# Editing an antibody Fv against a RelE/ParE family toxin

## The starting design

The starting design was an antibody Fv modelled against a type II toxin-antitoxin system toxin of the RelE/ParE family, from Planctomycetia. The target sequence may represent one domain of that protein.

Target: MKPARLHSLAQAEIVRAVAFYNDARAGLGDEFADEVEAAIARIERHPKAAPPDRNGYRKCVVGKRFPYAIFYYEYDAHVWVASVYHSSREPDAWTDRTPETGDSN

Starting Fv: VH: QVQLQQPGADLVRPGVSVKLSCKASGYTFTDSFMNWVKQRPGQGLEWIGMIDPALEVFRLSQKFKDKATLTVDKSSSTAYMQLSSPTSEDSAVYYCARASGSSYALAYWGQGTLVTVSA VL: DIVLTQSPASLTVSLGQRATISCRASKSLEENGLKELEWYQQKPGQPPKLLIYRVSNLASGIPARFSGSGSRTDFTLTINPVEADDVATYYCQQSLMPPFTFGGGTKLEIK

Co-folded model of the target and the binder:
Amino acid sequence: MKPARLHSLAQAEIVRAVAFYNDARAGLGDEFADEVEAAIARIERHPKAAPPDRNGYRKCVVGKRFPYAIFYYEYDAHVWVASVYHSSREPDAWTDRTPETGDSN
Amino acid sequence: QVQLQQPGADLVRPGVSVKLSCKASGYTFTDSFMNWVKQRPGQGLEWIGMIDPALEVFRLSQKFKDKATLTVDKSSSTAYMQLSSPTSEDSAVYYCARASGSSYALAYWGQGTLVTVSA
Amino acid sequence: DIVLTQSPASLTVSLGQRATISCRASKSLEENGLKELEWYQQKPGQPPKLLIYRVSNLASGIPARFSGSGSRTDFTLTINPVEADDVATYYCQQSLMPPFTFGGGTKLEIK
Repeated sequence: MKPARLHSLAQAEIVRAVAFYNDARAGLGDEFADEVEAAIARIERHPKAAPPDRNGYRKCVVGKRFPYAIFYYEYDAHVWVASVYHSSREPDAWTDRTPETGDSN
Repeated sequence: QVQLQQPGADLVRPGVSVKLSCKASGYTFTDSFMNWVKQRPGQGLEWIGMIDPALEVFRLSQKFKDKATLTVDKSSSTAYMQLSSPTSEDSAVYYCARASGSSYALAYWGQGTLVTVSA
Repeated sequence: DIVLTQSPASLTVSLGQRATISCRASKSLEENGLKELEWYQQKPGQPPKLLIYRVSNLASGIPARFSGSGSRTDFTLTINPVEADDVATYYCQQSLMPPFTFGGGTKLEIK
């Protein structure tokens, strides 16, 4: 089991999506947050289970209902979450994100 | 290849609701938000709203709250926008557009449906 | 609603020169480091075409003579050098929070 650490921009992406879904339907953003938490827990237990995506990153889908995925990289002691973002296969701006101070240790 | 197919025109009588269609192909329909954008002749772009096709929940601009309803048919990969009680102010081109996955940026657009509300 | 104000409303430049289009937002378009401003090109009778996303990222298939810059509330689309194919109307859009509003547009003409 490897603890997950999230890029600050990945945290911002989650907050924005939660706000969107809560505004669309009361409580739906909380359901989104629960699915993200469950997906992170699966990544922590089984870092190699999700399929490879690009440049050593892996892609874990956030439930069937939400068009979001978790993009992460496995280090020796922890998992680094680079983005929580749309599950599209097109080029993404998050691929140039780098670990923040202390995340790659 | 991502394609969004819209009928080119729709002639509508005042007060008679119209349902505009946008048929998607080249991607998994439920993987992306579908957006709707209005453009009156010679005017700028107005964002109407977007729908999550998997959950069938949508957000609208406040201006369109009582005017537009967004729905989907997952089995045909088709998004719909219904305009209620059309007036001459609703005469416009209506686009559907899909995000590229890099943000909510609209990378894929339909050709638009010209809605004309007759007298 | 976040209001986007574009300037100028119309712009005439010579072939080979630089065109600069401004977009000013009524609220910062940066939230916890997210930058959420897009640019589109629209020619008559056509749908808009994405040029730039997240302020400065060039969309697929768009020539490098298009560039975007800016931060917080002040954003710029630069076309350098301007070519004949660039005659169009240009729109900014914010995608930070719904409604994802557009600017009023800037019409570019070639002298």

Nothing was measured in a laboratory: both the structures and the effect of each edit came from computational prediction. Antibody residues carry HC or LC, for heavy or light chain, and are numbered sequentially along each chain. Residues without a prefix belong to the target.

The heavy chain covered a largely hydrophobic patch. HC F33, HC M50 and HC R59 gathered around helical F20, while HC L55 and HC V57 lay against L28. HC D52 hydrogen-bonded to Y21, and HC R59 formed a salt bridge with D23. CDR-H3 reached Y85 and H86 on a strand and E90 in the following loop. The light chain met the helical residues A12, E13 and R16, with salt bridges from LC E36 to R16 and from LC R54 to E13.

Each round applied a set of edits to the best design so far, called the parent, and was judged against it.

## Round 1: HC L55F and HC Y108L

HC L55F with HC Y108L was expected to reduce affinity. In the parent, HC L55 in CDR-H2 nestled against L28, R65 and F66, and HC Y108 hydrogen-bonded to E90. Phenylalanine needs more room than leucine, and leucine lacks tyrosine's hydroxyl. The variant could not be placed reliably on the target, so neither explanation could be checked. The parent was kept.

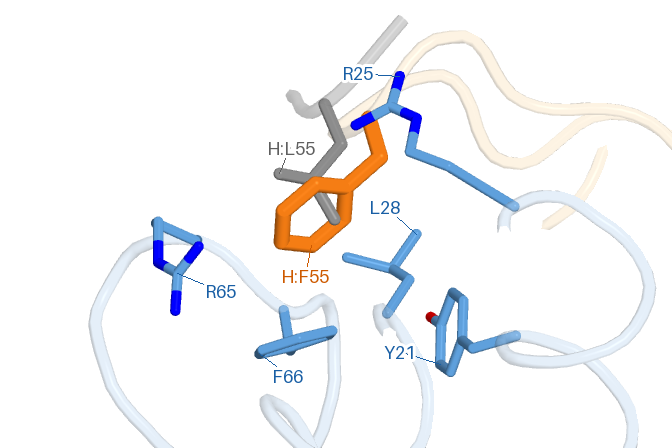
HC L55F is shown near Y21, R25, L28, R65 and F66, with the old side chain gray, the new one orange and target residues blue. The close-ups each come from a single predicted structure, whose polar contacts are dashed; the text follows the consensus of the predictions, so the two can differ.

## Round 2: LC E36Q and LC N57L

With LC E36Q and LC N57L, the modelled interface deteriorated, and the pair was dropped. LC E36 in CDR-L1 had formed a salt bridge with R16, whereas LC N57 in CDR-L2 only grazed A93. No dependable pose emerged. Glutamine keeps glutamate's shape but removes its charge, making the loss of that pairing a plausible, though unisolated, cause.

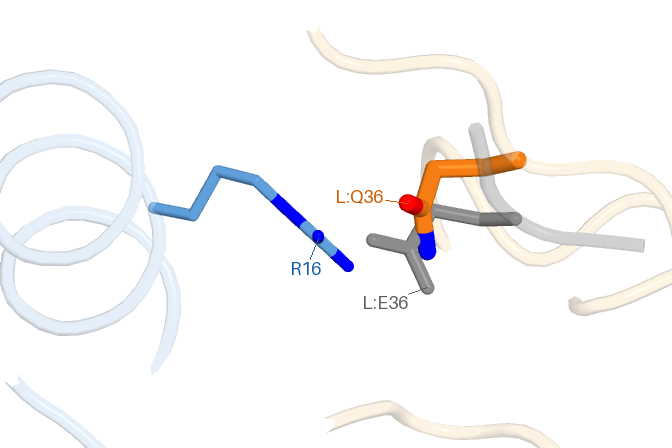
LC E36Q is shown with target R16.

## Round 3: HC S100T and HC S103D

The CDR-H3 edits HC S100T and HC S103D left predicted affinity essentially unchanged. Both serines had been marginal to the interface. HC T100 remained so, while HC D103 came to rest against Y85. Elsewhere, HC R98 gained a hydrogen bond to S88 and HC L55 reached Y21, but HC F33 lost touch with Y21, P67 and Y68. Gains and losses may have cancelled, and the parent stayed.

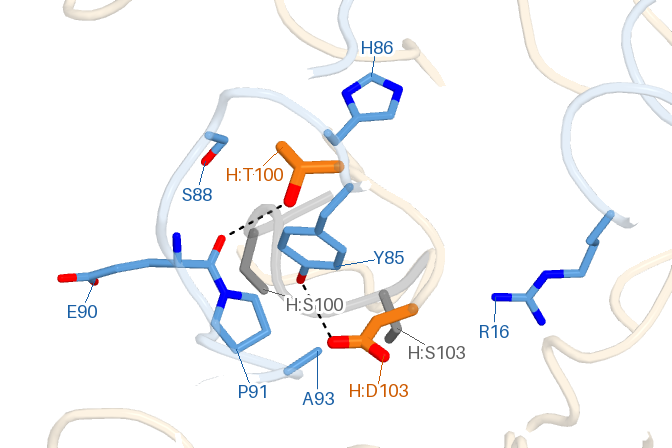
HC S100T and HC S103D are shown near Y85, H86, S88 and E90, with the old binder laid onto the new pose.

## Round 4: HC G101Q, HC Y108F and LC P98R

Combining HC G101Q, HC Y108F and LC P98R lowered the expected affinity. HC G101 had skirted Y85, H86, S88 and E90, and LC P98 in CDR-L3 had leaned on F20. The edits added a long side chain to CDR-H3, removed the hydroxyl that bonded to E90, and put a charge where proline had met an aromatic ring. With the pose uncertain, their effects could not be separated. None was retained.

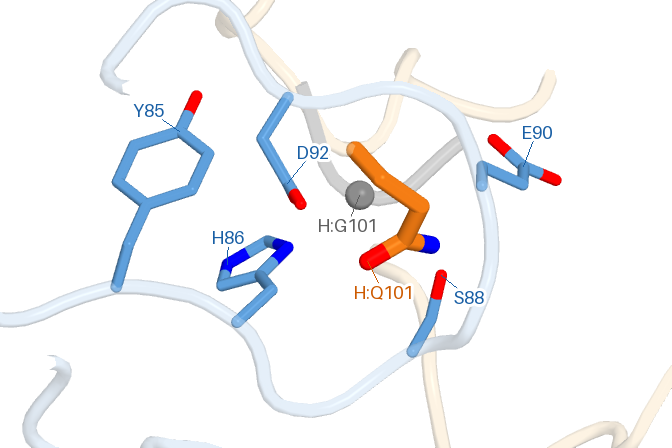
HC G101Q is shown beside Y85, H86, S88, E90 and D92.

## Round 5: HC Y108V and LC N32L

The modelled interface was about as good with HC Y108V and LC N32L as without them, so the parent remained. HC V108 gave up the bond to E90 and made no consistent target contact. LC L32 kept the contact with A12 and extended to V15, a suitable neighbor for leucine, while HC L55 reached Y21. Either these gains offset the loss or the tyrosine contributed little. Losing its hydrogen bond was therefore not a sufficient explanation for rounds 1 and 4.

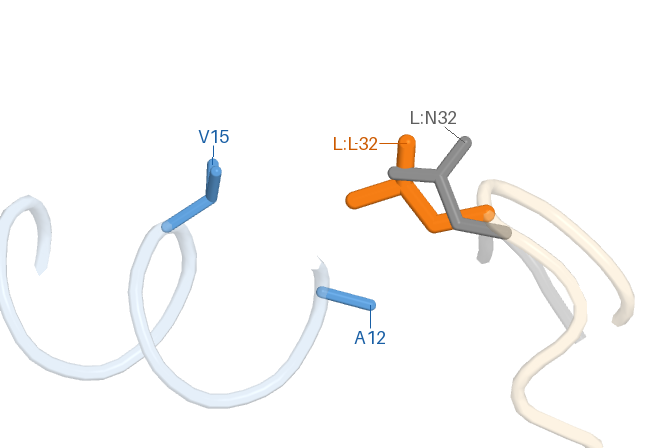
LC N32L is shown with A12 and V15.

## Round 6: HC V57F and LC R54Y

A large drop in predicted affinity followed HC V57F and LC R54Y, and both were discarded. HC V57 had fitted against A24 and L28. LC R54 in CDR-L2 had paired with E13 and touched Y85 and A93, although it also lay near the positive R16 and R97. The new rings may have been hard to accommodate, but the model offered no trustworthy arrangement to show this.

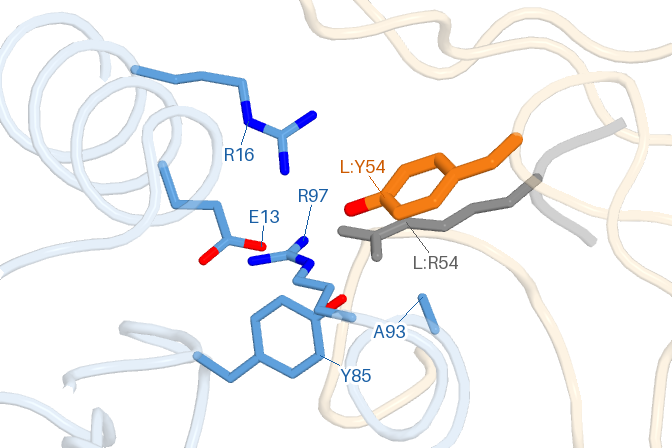
LC R54Y is shown among E13, R16, Y85, A93 and R97.

## Round 7: HC R59F, LC N32L and LC L34Q

The modelled interface deteriorated sharply with HC R59F, LC N32L and LC L34Q, leaving the parent in place. HC R59 had lain along F20 and A24 while pairing with D23, and LC L34 had covered A12 and E13. The variant's position was unresolved. Because LC N32L had been tolerated in round 5, suspicion fell on the rigid ring at HC 59 or the polar replacement for LC L34.

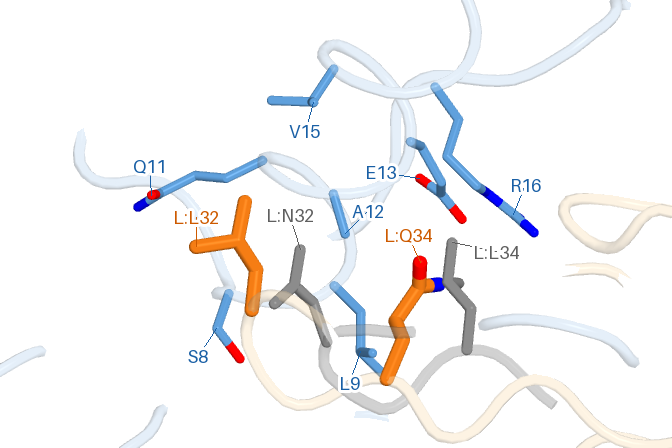
LC L34Q and LC N32L are shown near L9, A12, E13, V15 and R16.

## Round 8: HC V57L and HC G101D

Together, HC V57L and HC G101D were expected to reduce affinity greatly and were not kept. Leucine enlarged the side chain that had faced A24 and L28. Aspartate brought negative charge to a position near E90 and D92. Crowding and repulsion were both possible, but remained inferences in the absence of a reliable pose.

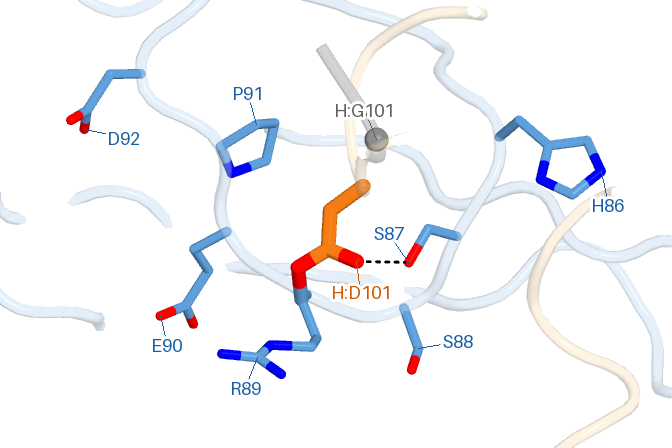
HC G101D is shown beside H86 and the stretch from S87 to D92.

## Round 9: HC G101V and LC L34N

Predicted affinity fell steeply with HC G101V and LC L34N, so the parent was unchanged. Valine branches next to the backbone and may have restricted CDR-H3 where glycine had skirted the E90 loop. Asparagine, like glutamine in round 7, replaced the hydrophobic cover over A12 with an amide. The complex was again too uncertain to reveal new contacts.

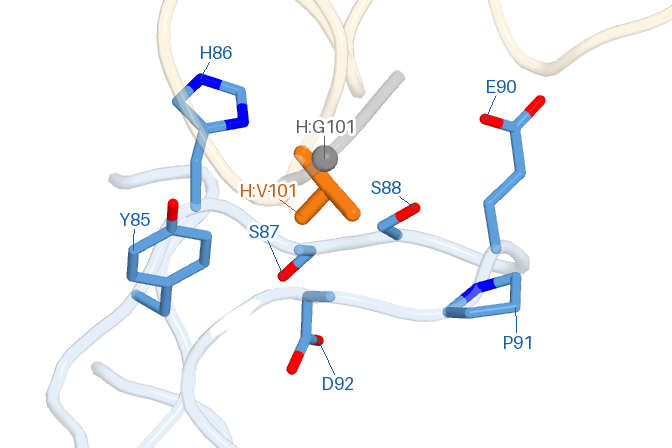
HC G101V is shown near Y85, H86, S88, E90 and D92.

## Round 10: LC R54G and LC S95Q

LC R54G with LC S95Q was expected to enhance affinity, and this variant became the parent. LC G54 had no lasting target contact, while LC Q95 in CDR-L3 preserved the backbone hydrogen bond to R16. HC L55 gained Y21, although HC A54 lost R65 and LC L34 lost E13.

Removing an arginine from the vicinity of R16 and R97 may have been worth more than its salt bridge to E13. Tyrosine had also removed that charge in round 6, but it retained bulk and came with HC V57F. The glutamine's share of the gain was unknown.

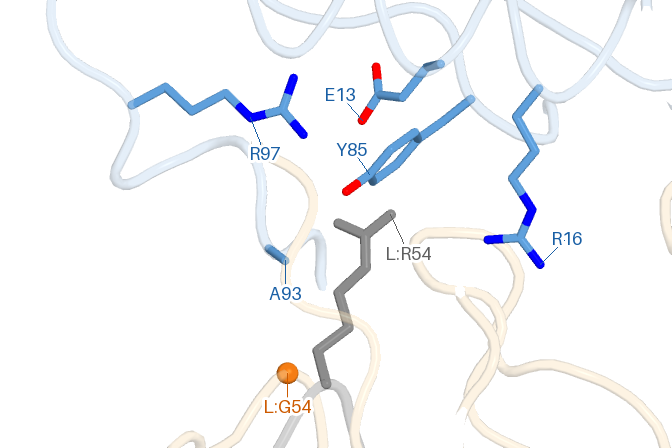
LC R54G is shown with E13, R16, Y85, A93 and R97.

## Round 11: HC D31E, HC R59M and HC A99E

The modelled interface improved greatly with HC D31E, HC R59M and HC A99E, and all three were carried forward. HC D31 in CDR-H1 had only brushed the target, but HC E31 settled against S88 with a backbone hydrogen bond. HC A99 had scarcely reached H86, whereas HC E99 hydrogen-bonded to both Y85 and H86, whose polar side chains suit a carboxylate.

HC M59 gave up the salt bridge yet stayed against F20 and D23. Its flexible chain may have fitted better than the phenylalanine of round 7. LC Q95 also added a hydrogen bond to R16, while HC F33 lost Y21 and HC Y104 lost H86. The new polar contacts offered a likely explanation, though no edit could be credited alone.

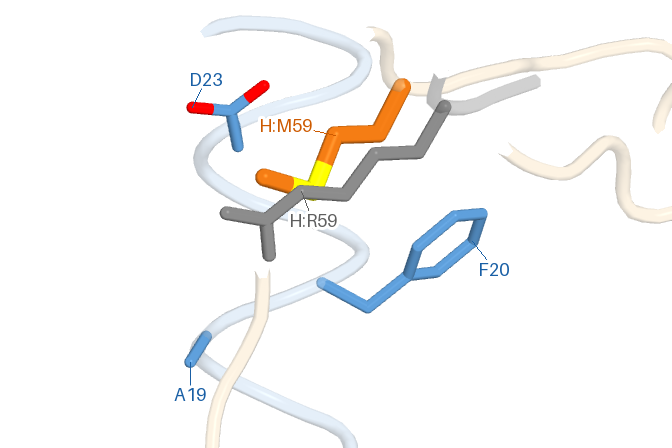
HC R59M is shown with A19, F20 and D23.

## Round 12: HC M50Y, HC V57E and LC M97Y

Introducing HC M50Y, HC V57E and LC M97Y reduced predicted affinity, and the parent was retained. HC Y50 still met F20. HC E57 gained a salt bridge with R25 and kept L28, but lost valine's contacts with Y21 and A24. LC Y97 lost methionine's contact with V15, and LC L34 and LC P98 slipped from L9 and A19, respectively. The new charge pair apparently could not repay the lost hydrophobic packing.

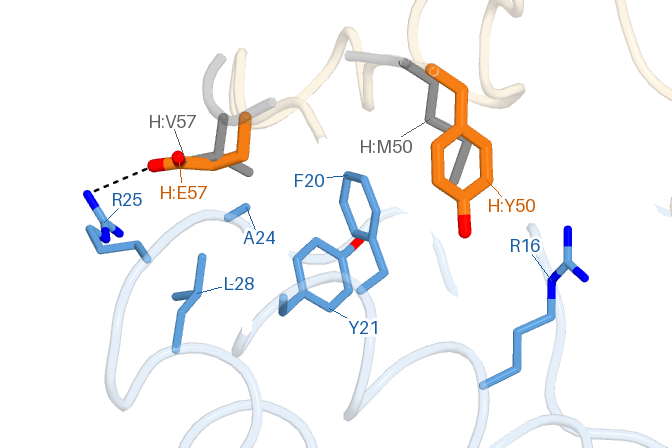
HC V57E and HC M50Y are shown near F20, Y21, A24, R25 and L28.

## Round 13: HC E99W and LC G33S

Under HC E99W and LC G33S, the modelled interface deteriorated, so neither was adopted. Tryptophan lay against H86 but lacked glutamate's hydrogen bonds to Y85 and H86. HC S102 also lost its bond to D92, and LC P98 left A19. LC S33, like the glycine before it, stayed at the fringe near L9. The disrupted CDR-H3 bonds were thus the likelier cause.

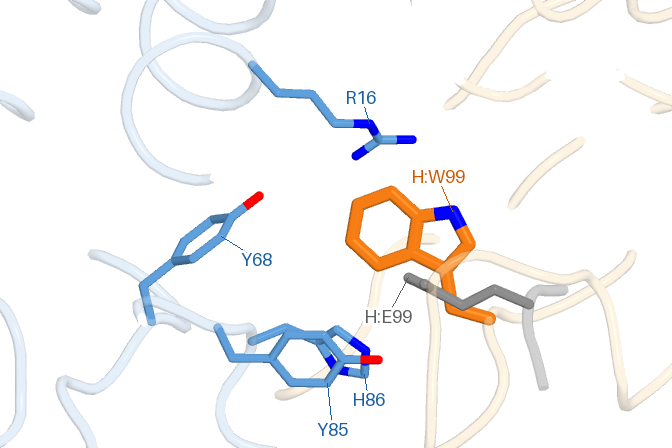
HC E99W is shown with R16, Y68, Y85 and H86.

## Round 14: HC D52E and HC G101N

Expected affinity rose with HC D52E and HC G101N, giving a new parent. HC E52 kept aspartate's contacts with F20, Y21 and P67, including the hydrogen bond to Y21. HC N101 preserved the backbone-to-backbone bond that glycine had by then formed with E90, and added packing against that residue. HC S103 gained a backbone hydrogen bond to R89, HC E31 switched its own from S88 to H86, and LC P98 lost A19.

Asparagine is short, neutral and comfortable in many backbone conformations favored by glycine. That might distinguish it from the glutamine, aspartate and valine tried earlier, although those had a different parent and different accompanying edits.

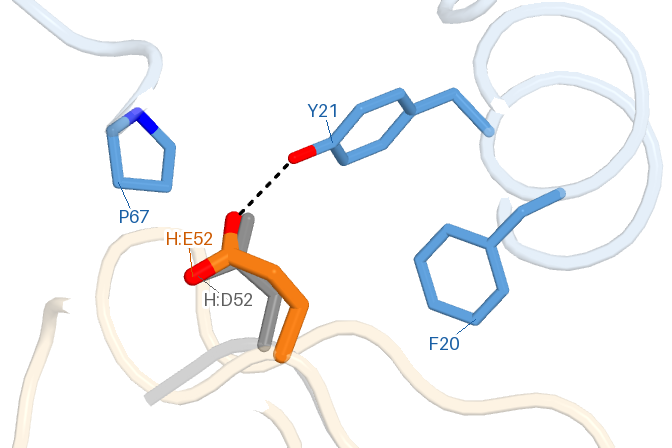
HC D52E is shown with F20, Y21 and P67.

## Round 15: HC E99F, HC N101T and HC S102D

HC E99F, HC N101T and HC S102D were together expected to reduce affinity severely, and the parent stood. HC F99 made no stable target contact, forfeiting the bonds to Y85 and H86. HC T101 still touched E90 but lost the backbone bond. HC D102 rested against A93 instead of bonding to D92, possibly repelled by its like charge. The bonds from HC S103 to R89 and the added one from LC Q95 to R16 also disappeared, suggesting a broad loosening of the polar interface.

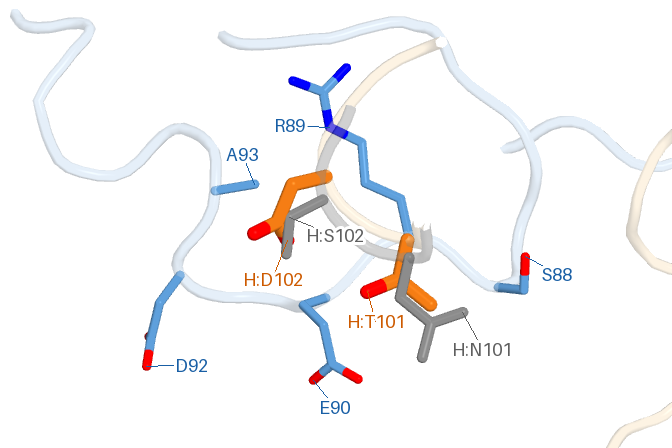
HC N101T and HC S102D are shown near S88, R89, E90, D92 and A93.

## The resulting design

The best design came from round 14. It carried HC D31E, HC D52E, HC R59M, HC A99E, HC G101N, LC R54G and LC S95Q. Its interface was modelled with confidence, and its predicted affinity was far above that of the start.

Final Fv: VH: QVQLQQPGADLVRPGVSVKLSCKASGYTFTESFMNWVKQRPGQGLEWIGMIEPALEVFMLSQKFKDKATLTVDKSSSTAYMQLSSPTSEDSAVYYCARESNSSYALAYWGQGTLVTVSA VL: DIVLTQSPASLTVSLGQRATISCRASKSLEENGLKELEWYQQKPGQPPKLLIYGVSNLASGIPARFSGSGSRTDFTLTINPVEADDVATYYCQQQLMPPFTFGGGTKLEIK

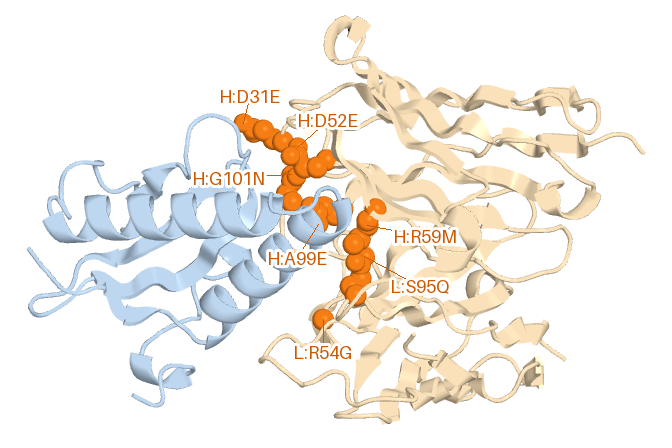
The whole final complex is shown with the target pale blue, the binder pale orange and the side chains that differ from the start as orange spheres.

## What the predictions favor for this target

The predictions favored hydrophobic cover over F20, Y21, A24 and L28, supplied by HC F33, HC M50, HC L55, HC V57 and HC M59, with glutamate at HC 52 bonding to Y21. Variants with rings at HC 50, HC 55, HC 57 or HC 59, or with any replacement tried for HC V57, fared worse.

From Y85 to D92, they favored hydrogen bonds: glutamate at HC 99 for Y85 and H86, backbone bonds from HC E31, HC N101 and HC S103, and serine at HC 102 for D92. Aromatics at HC 99, branching next to the backbone at HC 101, and aspartate at HC 101 or HC 102 all accompanied losses.

Around R16, the favored arrangement had LC Q95 for hydrogen bonding, HC Y104 and LC F100 for packing, and a small, uncharged residue at LC 54. Leucine at LC 34 covered L9 and A12, and variants with amides there fared much worse. Since edits always came in groups, these preferences remained inferences, but overall the predictions favored close fit and well-placed hydrogen bonds over added bulk or salt bridges alone.